The target is the thiol:disulfide interchange protein DsbD N-terminal domain-containing protein from a Bacteroidota bacterium.

Target sequence: MNCCSLFLFVVLSLFGDQQKQFVSFNDTEVRISEEKEILIITLPFTIDEGYHIQAESETLNNLIATEISFEKNGSFDILYYKFSLTNYETVVLNEFSHRVLSDKVEVTLALKFKENKSKKGLGLNGELYYQACDDQRCFFPRSLAFNVAL

Starting minibinder sequence: MTAEEKKAFVIKRAKELFPDELEKQQFVKEALELVNDKKLQKIYMNFFFAGGPDQDPKDMEQFINRVLASN

A model of the two together, with the target as the first chain:
């Protein structure tokens, strides 16, 4: 194999900017309600058929538990969040048993606006960090960005 | 070892490895026996489960960076 063939392989891999996602954020199914000056927001995700993501990490497992994070904003605080709809399964991979999530996942959070702050044009930006597997192999972790208009 | 040196070492090693199952098994054995650092062990073991050098190099780099930056 000559140097030109090796160089072509390296160059092609550098141009692959977009990561394949195994999870979708269902932005049209976001639900927002208000209870005593607090917004309750439900964030729906769908895991692609044939894949699952990790519900928990294990010390010897090396698989990354599904995590959600939110961008800090001076106009509001995130009071708490939880995974509020989960379809847990137990799987065995290379003799290790652990819990996974499949199909639908919802995250519910409570958000409170800071006093005397404009609510116009505000968005909640976040990231779902996850590691998908199918029945044969796992993929390196993915970051799925999402945005919610408040 | 600095975070950048760890990253370079793992990326180089991953690119040198794995045409077959025997080489994957040697990689896992090497990671478990030779690396007394939980972050490096996590990186090596994830290479094994995630198919190692056959994965997108950008995914590998992002994972390595995140592990090395974590507490």
């Amino acid at each position: 194999m000559n140097c030109c063939s090796l160089f072509l392989f390296v160059v092609l891999s550098l141009f692959g900017d977009q990561q394949k996602q195994f999870v979708s954020f269902n932005d049209t199914e976001v639900r927002i309600s208000e209870e005593k000056e607090i917004l309750i927001i439900t964030l729906p995700f769908t895991i692609d058929e044939g894949y699952h993501i990790q519900a928990e990490s294990e010390t010897l497992n090396n698989l990354i538990a599904t995590e959600i994070s939110f961008e800090k904003n001076g106009s509001f605080d995130i009071l708490y969040y939880k995974f509020s709809l989960t379809n847990y399964e137990t799987v065995v991979l290379n003799e290790f048993s652990h819990r996974v999530l499949s199909d639908k996942v919802e995250v519910t959070l409570a958000l409170k606006f800071k006093e005397n702050k404009s609510k116009k044009g505000l968005g909640l930006n976040g990231e779902l960090y996850y590691q998908a597997c199918d029945d044969q192999r796992c993929f390196f972790p993915r970051s799925l960005a999402f945005n919610v208009a408040l | 070892m600095t975070a950048e040196e760890k990253k370079a070492f793992v990326i180089k090693r991953a690119k040198e490895l794995f045409p077959d199952e025997l080489e994957k098994q040697q990689f896992v054995k090497e990671a478990l026996e030779l690396v007394n650092d939980k972050k490096l062990q996590k990186i090596y073991m994830n290479f094994f489960f995630a198919g190692g050098p056959d994965q997108d190099p950008k995914d590998m780099e992002q994972f390595i960076n995140r592990v090395l930056a974590s507490n």

All structures and binding effects described here are computed predictions, and none is an experimental measurement.

What happens when Q62T, F63Y and R66I are made together in the binder's fourth helix? The modelled interface deteriorates sharply, leaving no reliable placement for the binder. In the starting design, Gln62 hydrogen-bonds to target Gln19, Phe63 packs against target Ile64, Phe140 and Pro141, and Arg66 forms a salt bridge with target Glu127 while resting on Tyr129. The variant shortens a polar side chain, adds a hydroxyl at a nonpolar patch and removes a charge, and any of these could be responsible.

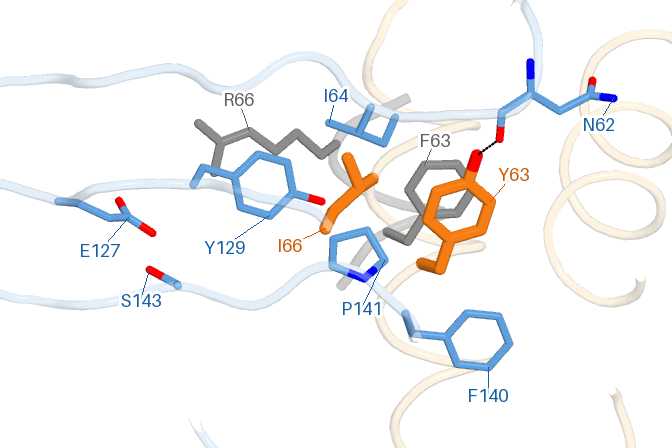
F63Y and R66I near target Ile64, Glu127, Tyr129 and Phe140, with old side chains in gray, new ones in orange and target residues in blue. The close-ups each come from a single predicted structure, whose polar contacts are dashed; a bond that most other predictions lack is treated as absent in the text.

How do Q41F, K42S and N46Y fare in the third helix? Predicted affinity falls steeply, and the model cannot settle on a complex. Binder Gln41 has no steady contact to lose, but Lys42 lies against target Ile64, and Asn46 hydrogen-bonds to target Gln131 and the backbone of Asn62. Serine may be too short to replace lysine, or tyrosine too bulky to replace asparagine.

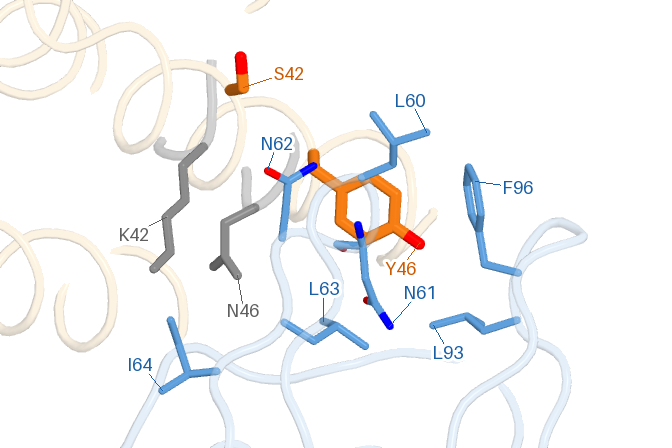
N46Y and K42S, overlaid on the earlier pose, near target Asn62, Leu63 and Ile64.

What does Q62R do by itself? The modelled interface improves, and this variant becomes the running best. The binder's glutamine hydrogen-bonded to target Gln19, whereas the arginine packs against that residue and hydrogen-bonds to the backbone of target Asp17. Its longer reach, ending in a group rich in hydrogen-bond donors, probably helps.

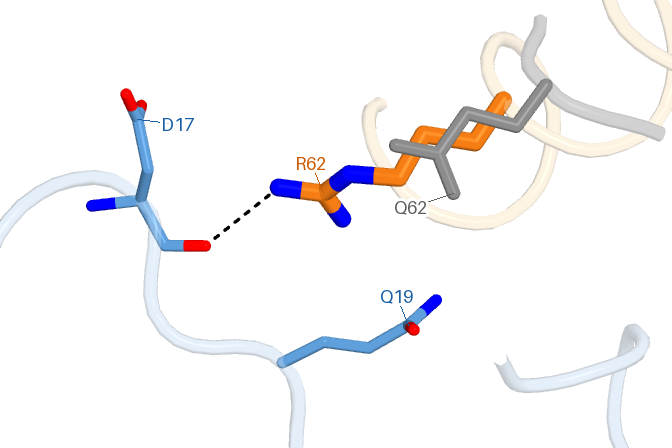
Q62R beside target Asp17 and Gln19.

With Arg62 carried forward, what is the effect of K42Y in the third helix? Predicted affinity falls. The binder's tyrosine packs against target Ile64 just as the lysine did, so the contacts do not explain the decline. Lysine's flexibility or charge may matter, and it stays.

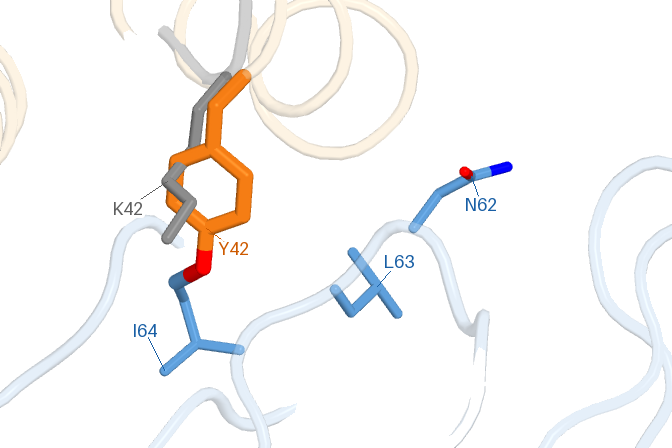
K42Y near target Asn62, Leu63 and Ile64.

What comes of combining A3S, E21Y and R62Q? By the model, the variant is far less likely to bind, and its position on the target becomes uncertain. Binder Ala3, in the first helix, and Glu21, in a loop, have no steady target contacts, while replacing Arg62 gives up the side chain that reached target Asp17. Yet the starting design docks with Gln62, so the distant changes may also contribute.

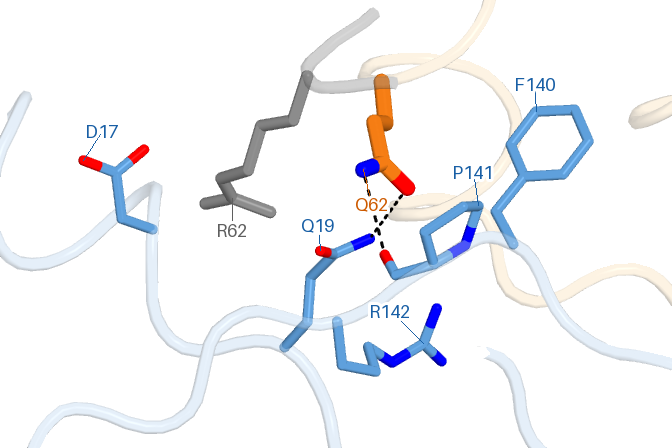
R62Q near target Asp17, Gln19 and Arg142.

How does the loop after the third helix respond to A50Y? The change is predicted to be highly damaging. Binder Ala50 sits against target Cys138, Phe139 and Phe140. The tyrosine instead touches Asn61, Leu63 and Cys138, hydrogen-bonding to the backbones of Asn61 and Cys138, and the binder shifts. Binder Phe49 gains a hydrogen bond to target Asn94, and Gln55 gains contacts with target Cys138 and Phe139, but Phe49 loses its packing on Leu63 and Leu93 and its backbone bond to Cys138. The large ring seems to displace a neighbour whose contacts are worth more than the new ones.

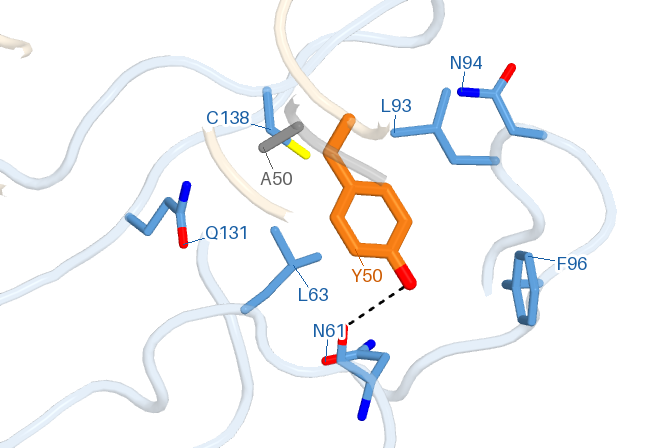
A50Y among target Asn61, Leu63, Leu93 and Cys138.

What if tyrosines arrive together through M45Y, Q55Y and R66Y? The modelled interface deteriorates badly, with no dependable docking. In the running best, Met45 only grazes target Asn62, the loop residue Gln55 packs on target Phe140, and Arg66 pairs with target Glu127. Tyrosine cannot make that salt bridge, though crowding from the other rings could matter as much.

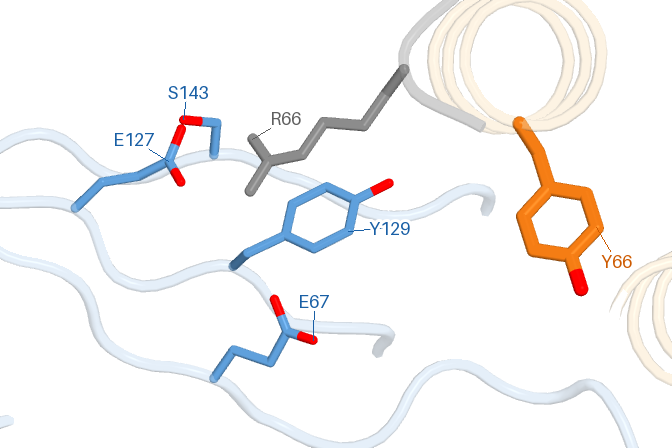
R66Y, overlaid on the earlier pose, near target Glu67, Glu127 and Tyr129.

What does the fourth helix make of F63R alone? Predicted affinity drops greatly, and no trustworthy complex emerges. Binder Phe63 rests against target Ile64, Phe140 and Pro141, all nonpolar. Arginine probably fails to reproduce the ring's packing and brings a charge that is costly to bury.

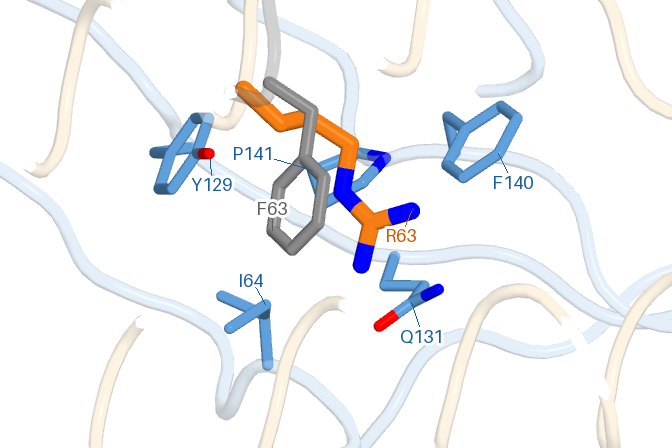
F63R, overlaid on the earlier pose, near target Ile64, Phe140 and Pro141.

How does the set M45Y, N46Q and F63W perform? It is predicted to be severely damaging, and the binder's placement is unresolved. Each side chain grows: at Met45 beside target Asn62, at Asn46 where it bonds to target Gln131, and at Phe63 on the nonpolar patch. Keeping similar chemistry at the latter two positions may not suffice if space is tight, but the effects cannot be separated.

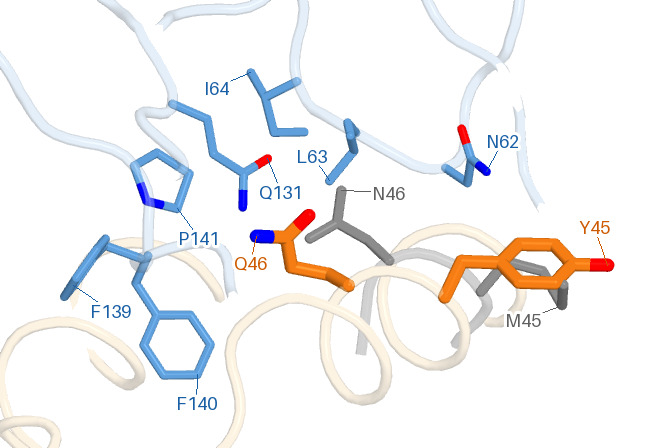
N46Q and M45Y near target Asn62, Ile64 and Gln131.

What follows from N46D on its own? The variant is much less likely to bind, by the model, which finds no convincing arrangement. Aspartate is nearly the same shape as the binder's asparagine, but it is negatively charged and lacks the amide's donor group. The bond to target Gln131 may need that donor, or the site may reject the charge. Together with the tyrosine and glutamine variants, this suggests that both size and chemistry matter here.

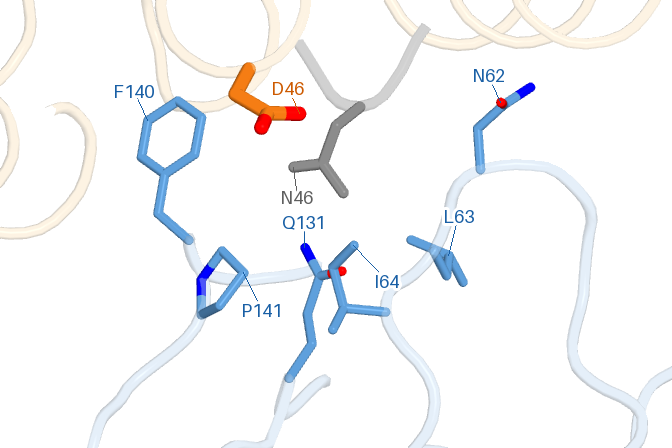
N46D, overlaid on the earlier pose, near target Asn62 and Gln131.

Where do F47G, F49W and R66K lead? Predicted affinity plunges, and the docking is no longer credible. Binder Phe47 packs on target Phe140, Phe49 lies against target Leu60, Leu63, Leu93 and Cys138, and Arg66 pairs with target Glu127. Glycine removes a ring and may loosen the third helix, tryptophan may overfill its site, and lysine keeps the charge with a different geometry. None is tested alone.

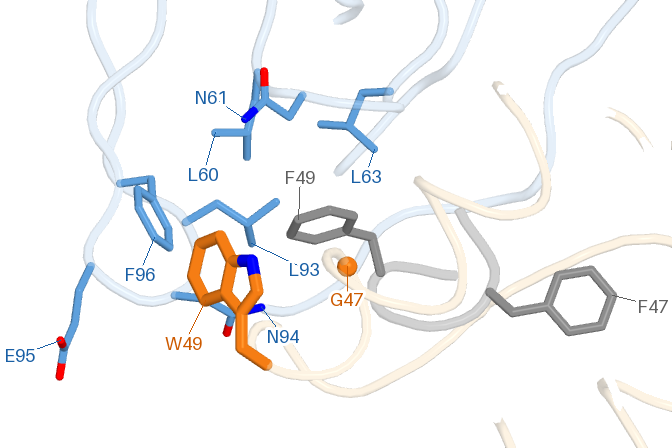
F49W and F47G, overlaid on the earlier pose, near target Leu60, Leu63, Leu93 and Phe96.

What is the result of M45S, D54Q and R66W? The modelled interface deteriorates heavily, and the binder has no well-defined position. Besides the light touch of Met45 on target Asn62, the variant replaces the charged partners in salt bridges from the loop residue Asp54 to target Arg137 and from Arg66 to target Glu127. Lost charge pairing is a plausible cause, as is tryptophan's bulk.

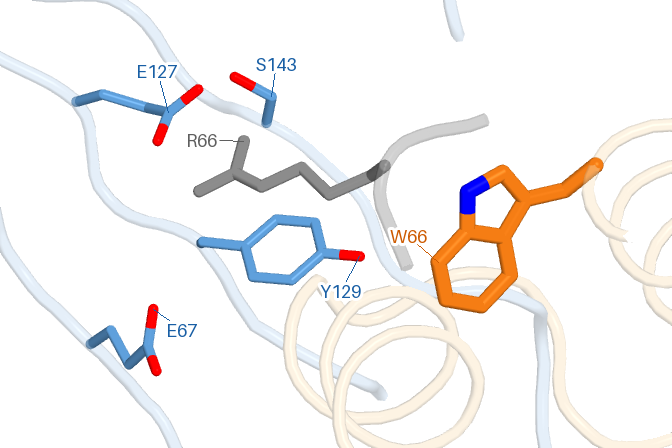
R66W, overlaid on the earlier pose, near target Glu67, Glu127 and Tyr129.

How do N36D, Q41L and M45K work together? Predicted affinity rises greatly, and all three are carried into the new running best. Binder position 36, in a loop, remains without steady contact. In the third helix, Leu41 packs on target Asn62, where glutamine made no lasting contact, and Lys45 lies along Asn61 and Asn62, the latter only brushed by methionine. Elsewhere, binder Leu17 and Phe18 reach target Phe140 and Phe49 reaches His98, while Ala50 leaves Cys138 and Phe139, and Asp54 loses its salt bridge to Arg137. Closer packing along the target's asparagine loop may seat the whole binder better, but no single change can be credited.

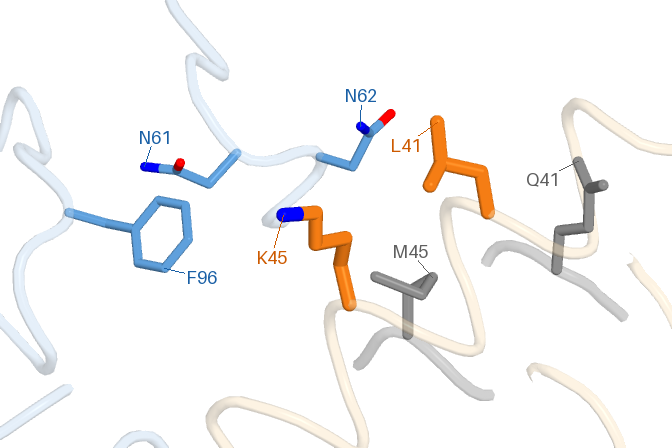
M45K and Q41L near target Asn61, Asn62 and Phe96.

What does P53E do in the loop between the third and fourth helices? It is predicted to be tolerated, with no real gain, so the running best stands. The backbone of binder Pro53 hydrogen-bonds to target Arg137. Glutamate makes no steady contact, despite carrying the opposite charge to that arginine, while binder Asp54 gains packing on target Phe139. The loss and gain may offset each other.

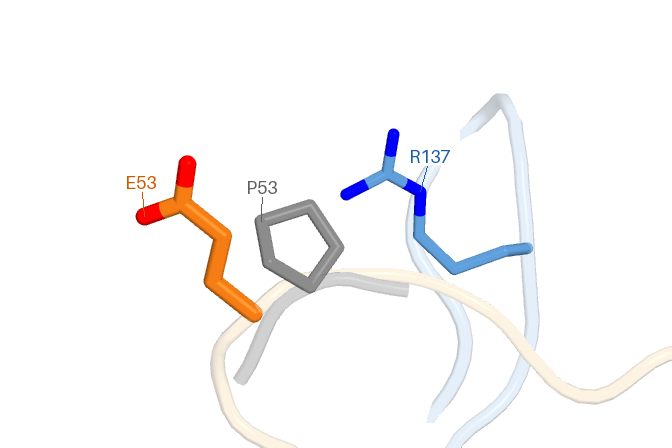
P53E beside target Arg137.

How does M60K fare in the fourth helix? The variant is far less likely to bind, by the model, and cannot be placed with confidence. Binder Met60 packs against target Phe140. Lysine is similarly long and flexible, so its charged tip is the likely problem in these nonpolar surroundings.

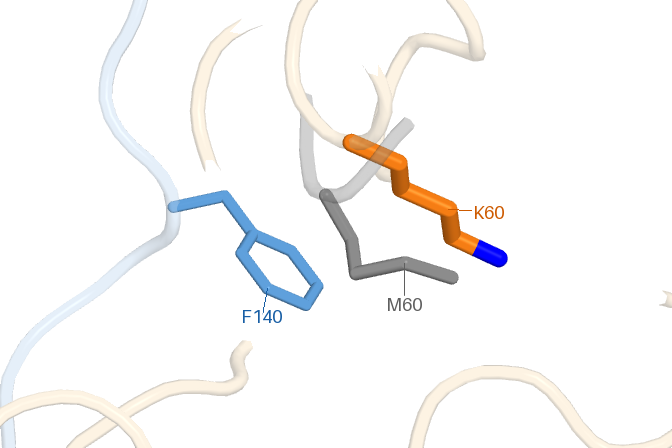
M60K beside target Phe140.

And what about M60L at the same position? Predicted affinity holds roughly level, and Met60 stays. Leucine keeps the packing on target Phe140, and binder Arg62 picks up a contact with target Tyr129. Set beside the lysine result, this suggests that nonpolar character matters more here than exact shape.

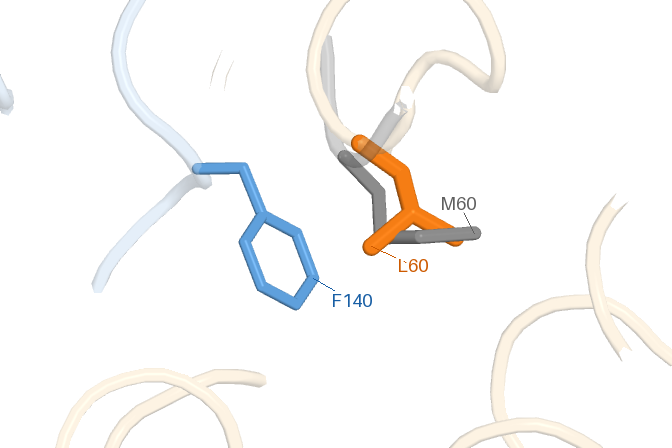
M60L beside target Phe140.

What happens with K45Q in the third helix? The modelled interface is about as good as before, and Lys45 is kept. Glutamine packs on target Asn61 and Asn62 as lysine does and adds a hydrogen bond to Asn62, while binder Lys42 takes over from Leu41 in touching that residue. A positive charge at position 45 therefore seems unnecessary.

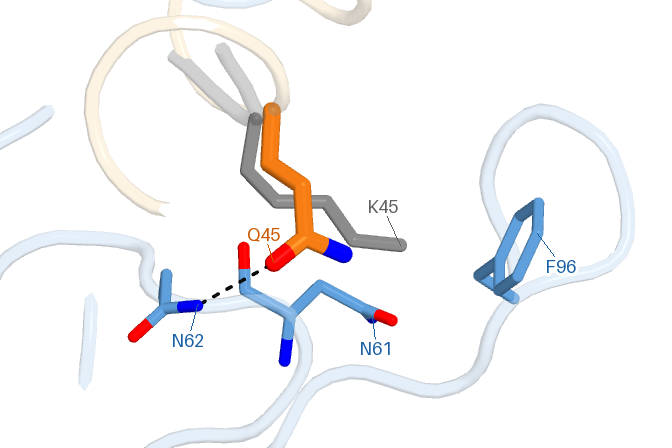
K45Q near target Asn61, Asn62 and Phe96.

What is the effect of F49T at the end of the third helix? Predicted affinity falls, and the change is dropped. Threonine keeps the packing and backbone hydrogen bond with target Cys138 but loses the ring's contacts with Asn61, Leu63, Leu93, Phe96 and His98. Binder Lys45, Phe48 and Gly51 also lose their contacts with target Asn61, Phe96 and Cys138, respectively. The phenyl ring apparently fills this site and steadies its neighbours.

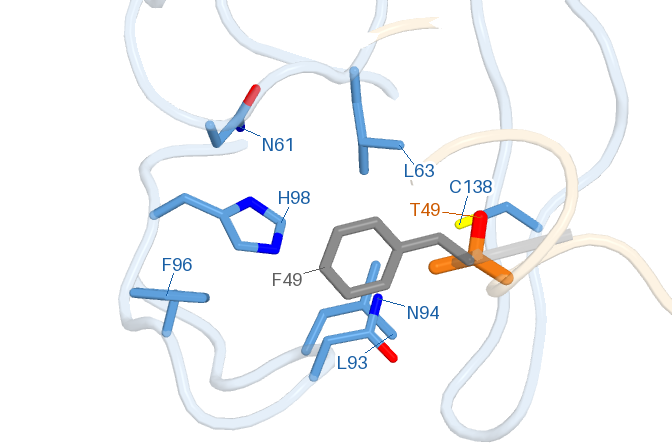
F49T among target Leu63, Leu93, Phe96, His98 and Cys138.

The best design overall carries N36D, Q41L, M45K and Q62R. It has a confidently modelled interface and is predicted to bind far better than the start.

Final sequence: MTAEEKKAFVIKRAKELFPDELEKQQFVKEALELVDDKKLLKIYKNFFFAGGPDQDPKDMERFINRVLASN

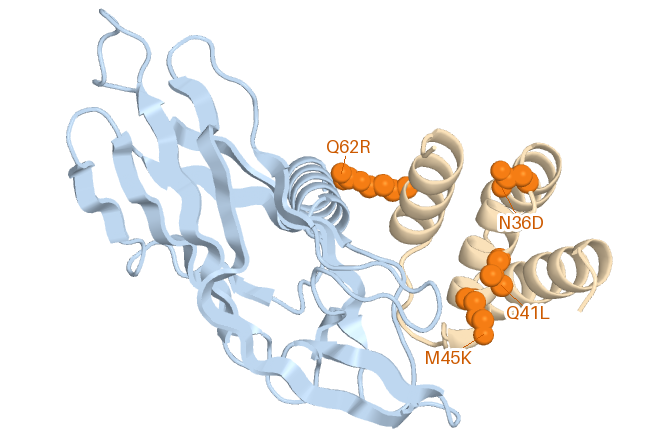
The whole final complex, with the target in pale blue, the binder in pale orange and side chains that differ from the start as orange spheres.

The predictions favor a binder that surrounds target Phe140 with nonpolar side chains, here Leu17, Phe18, Phe47, Ala50, Met60 and Phe63. Leucine serves equally well at binder position 60, but a positive charge at 60 or 63 is strongly disfavored. They also favor Phe49 against target Leu63, Leu93 and Phe96, with a small residue beside it at position 50.

Among the polar positions, they favor the neutral Asn46 bonding to target Gln131 and the Asn62 backbone, lysine over tyrosine at 42, and lysine or glutamine at 45 alongside Leu41. The binder's loop from Gly51 to Gln55 hydrogen-bonds along the target stretch from Arg137 to Arg142, while Asp59 pairs with target Arg142 and Arg66 with Glu67 and Glu127. Arg66 looks worth keeping, although it is only ever replaced alongside other changes. Arg62 helps when introduced, but makes no steady contact in the final model. The main things to avoid are charge against the nonpolar patch, aspartate at 46, a small side chain at 49 and a bulky ring at 50.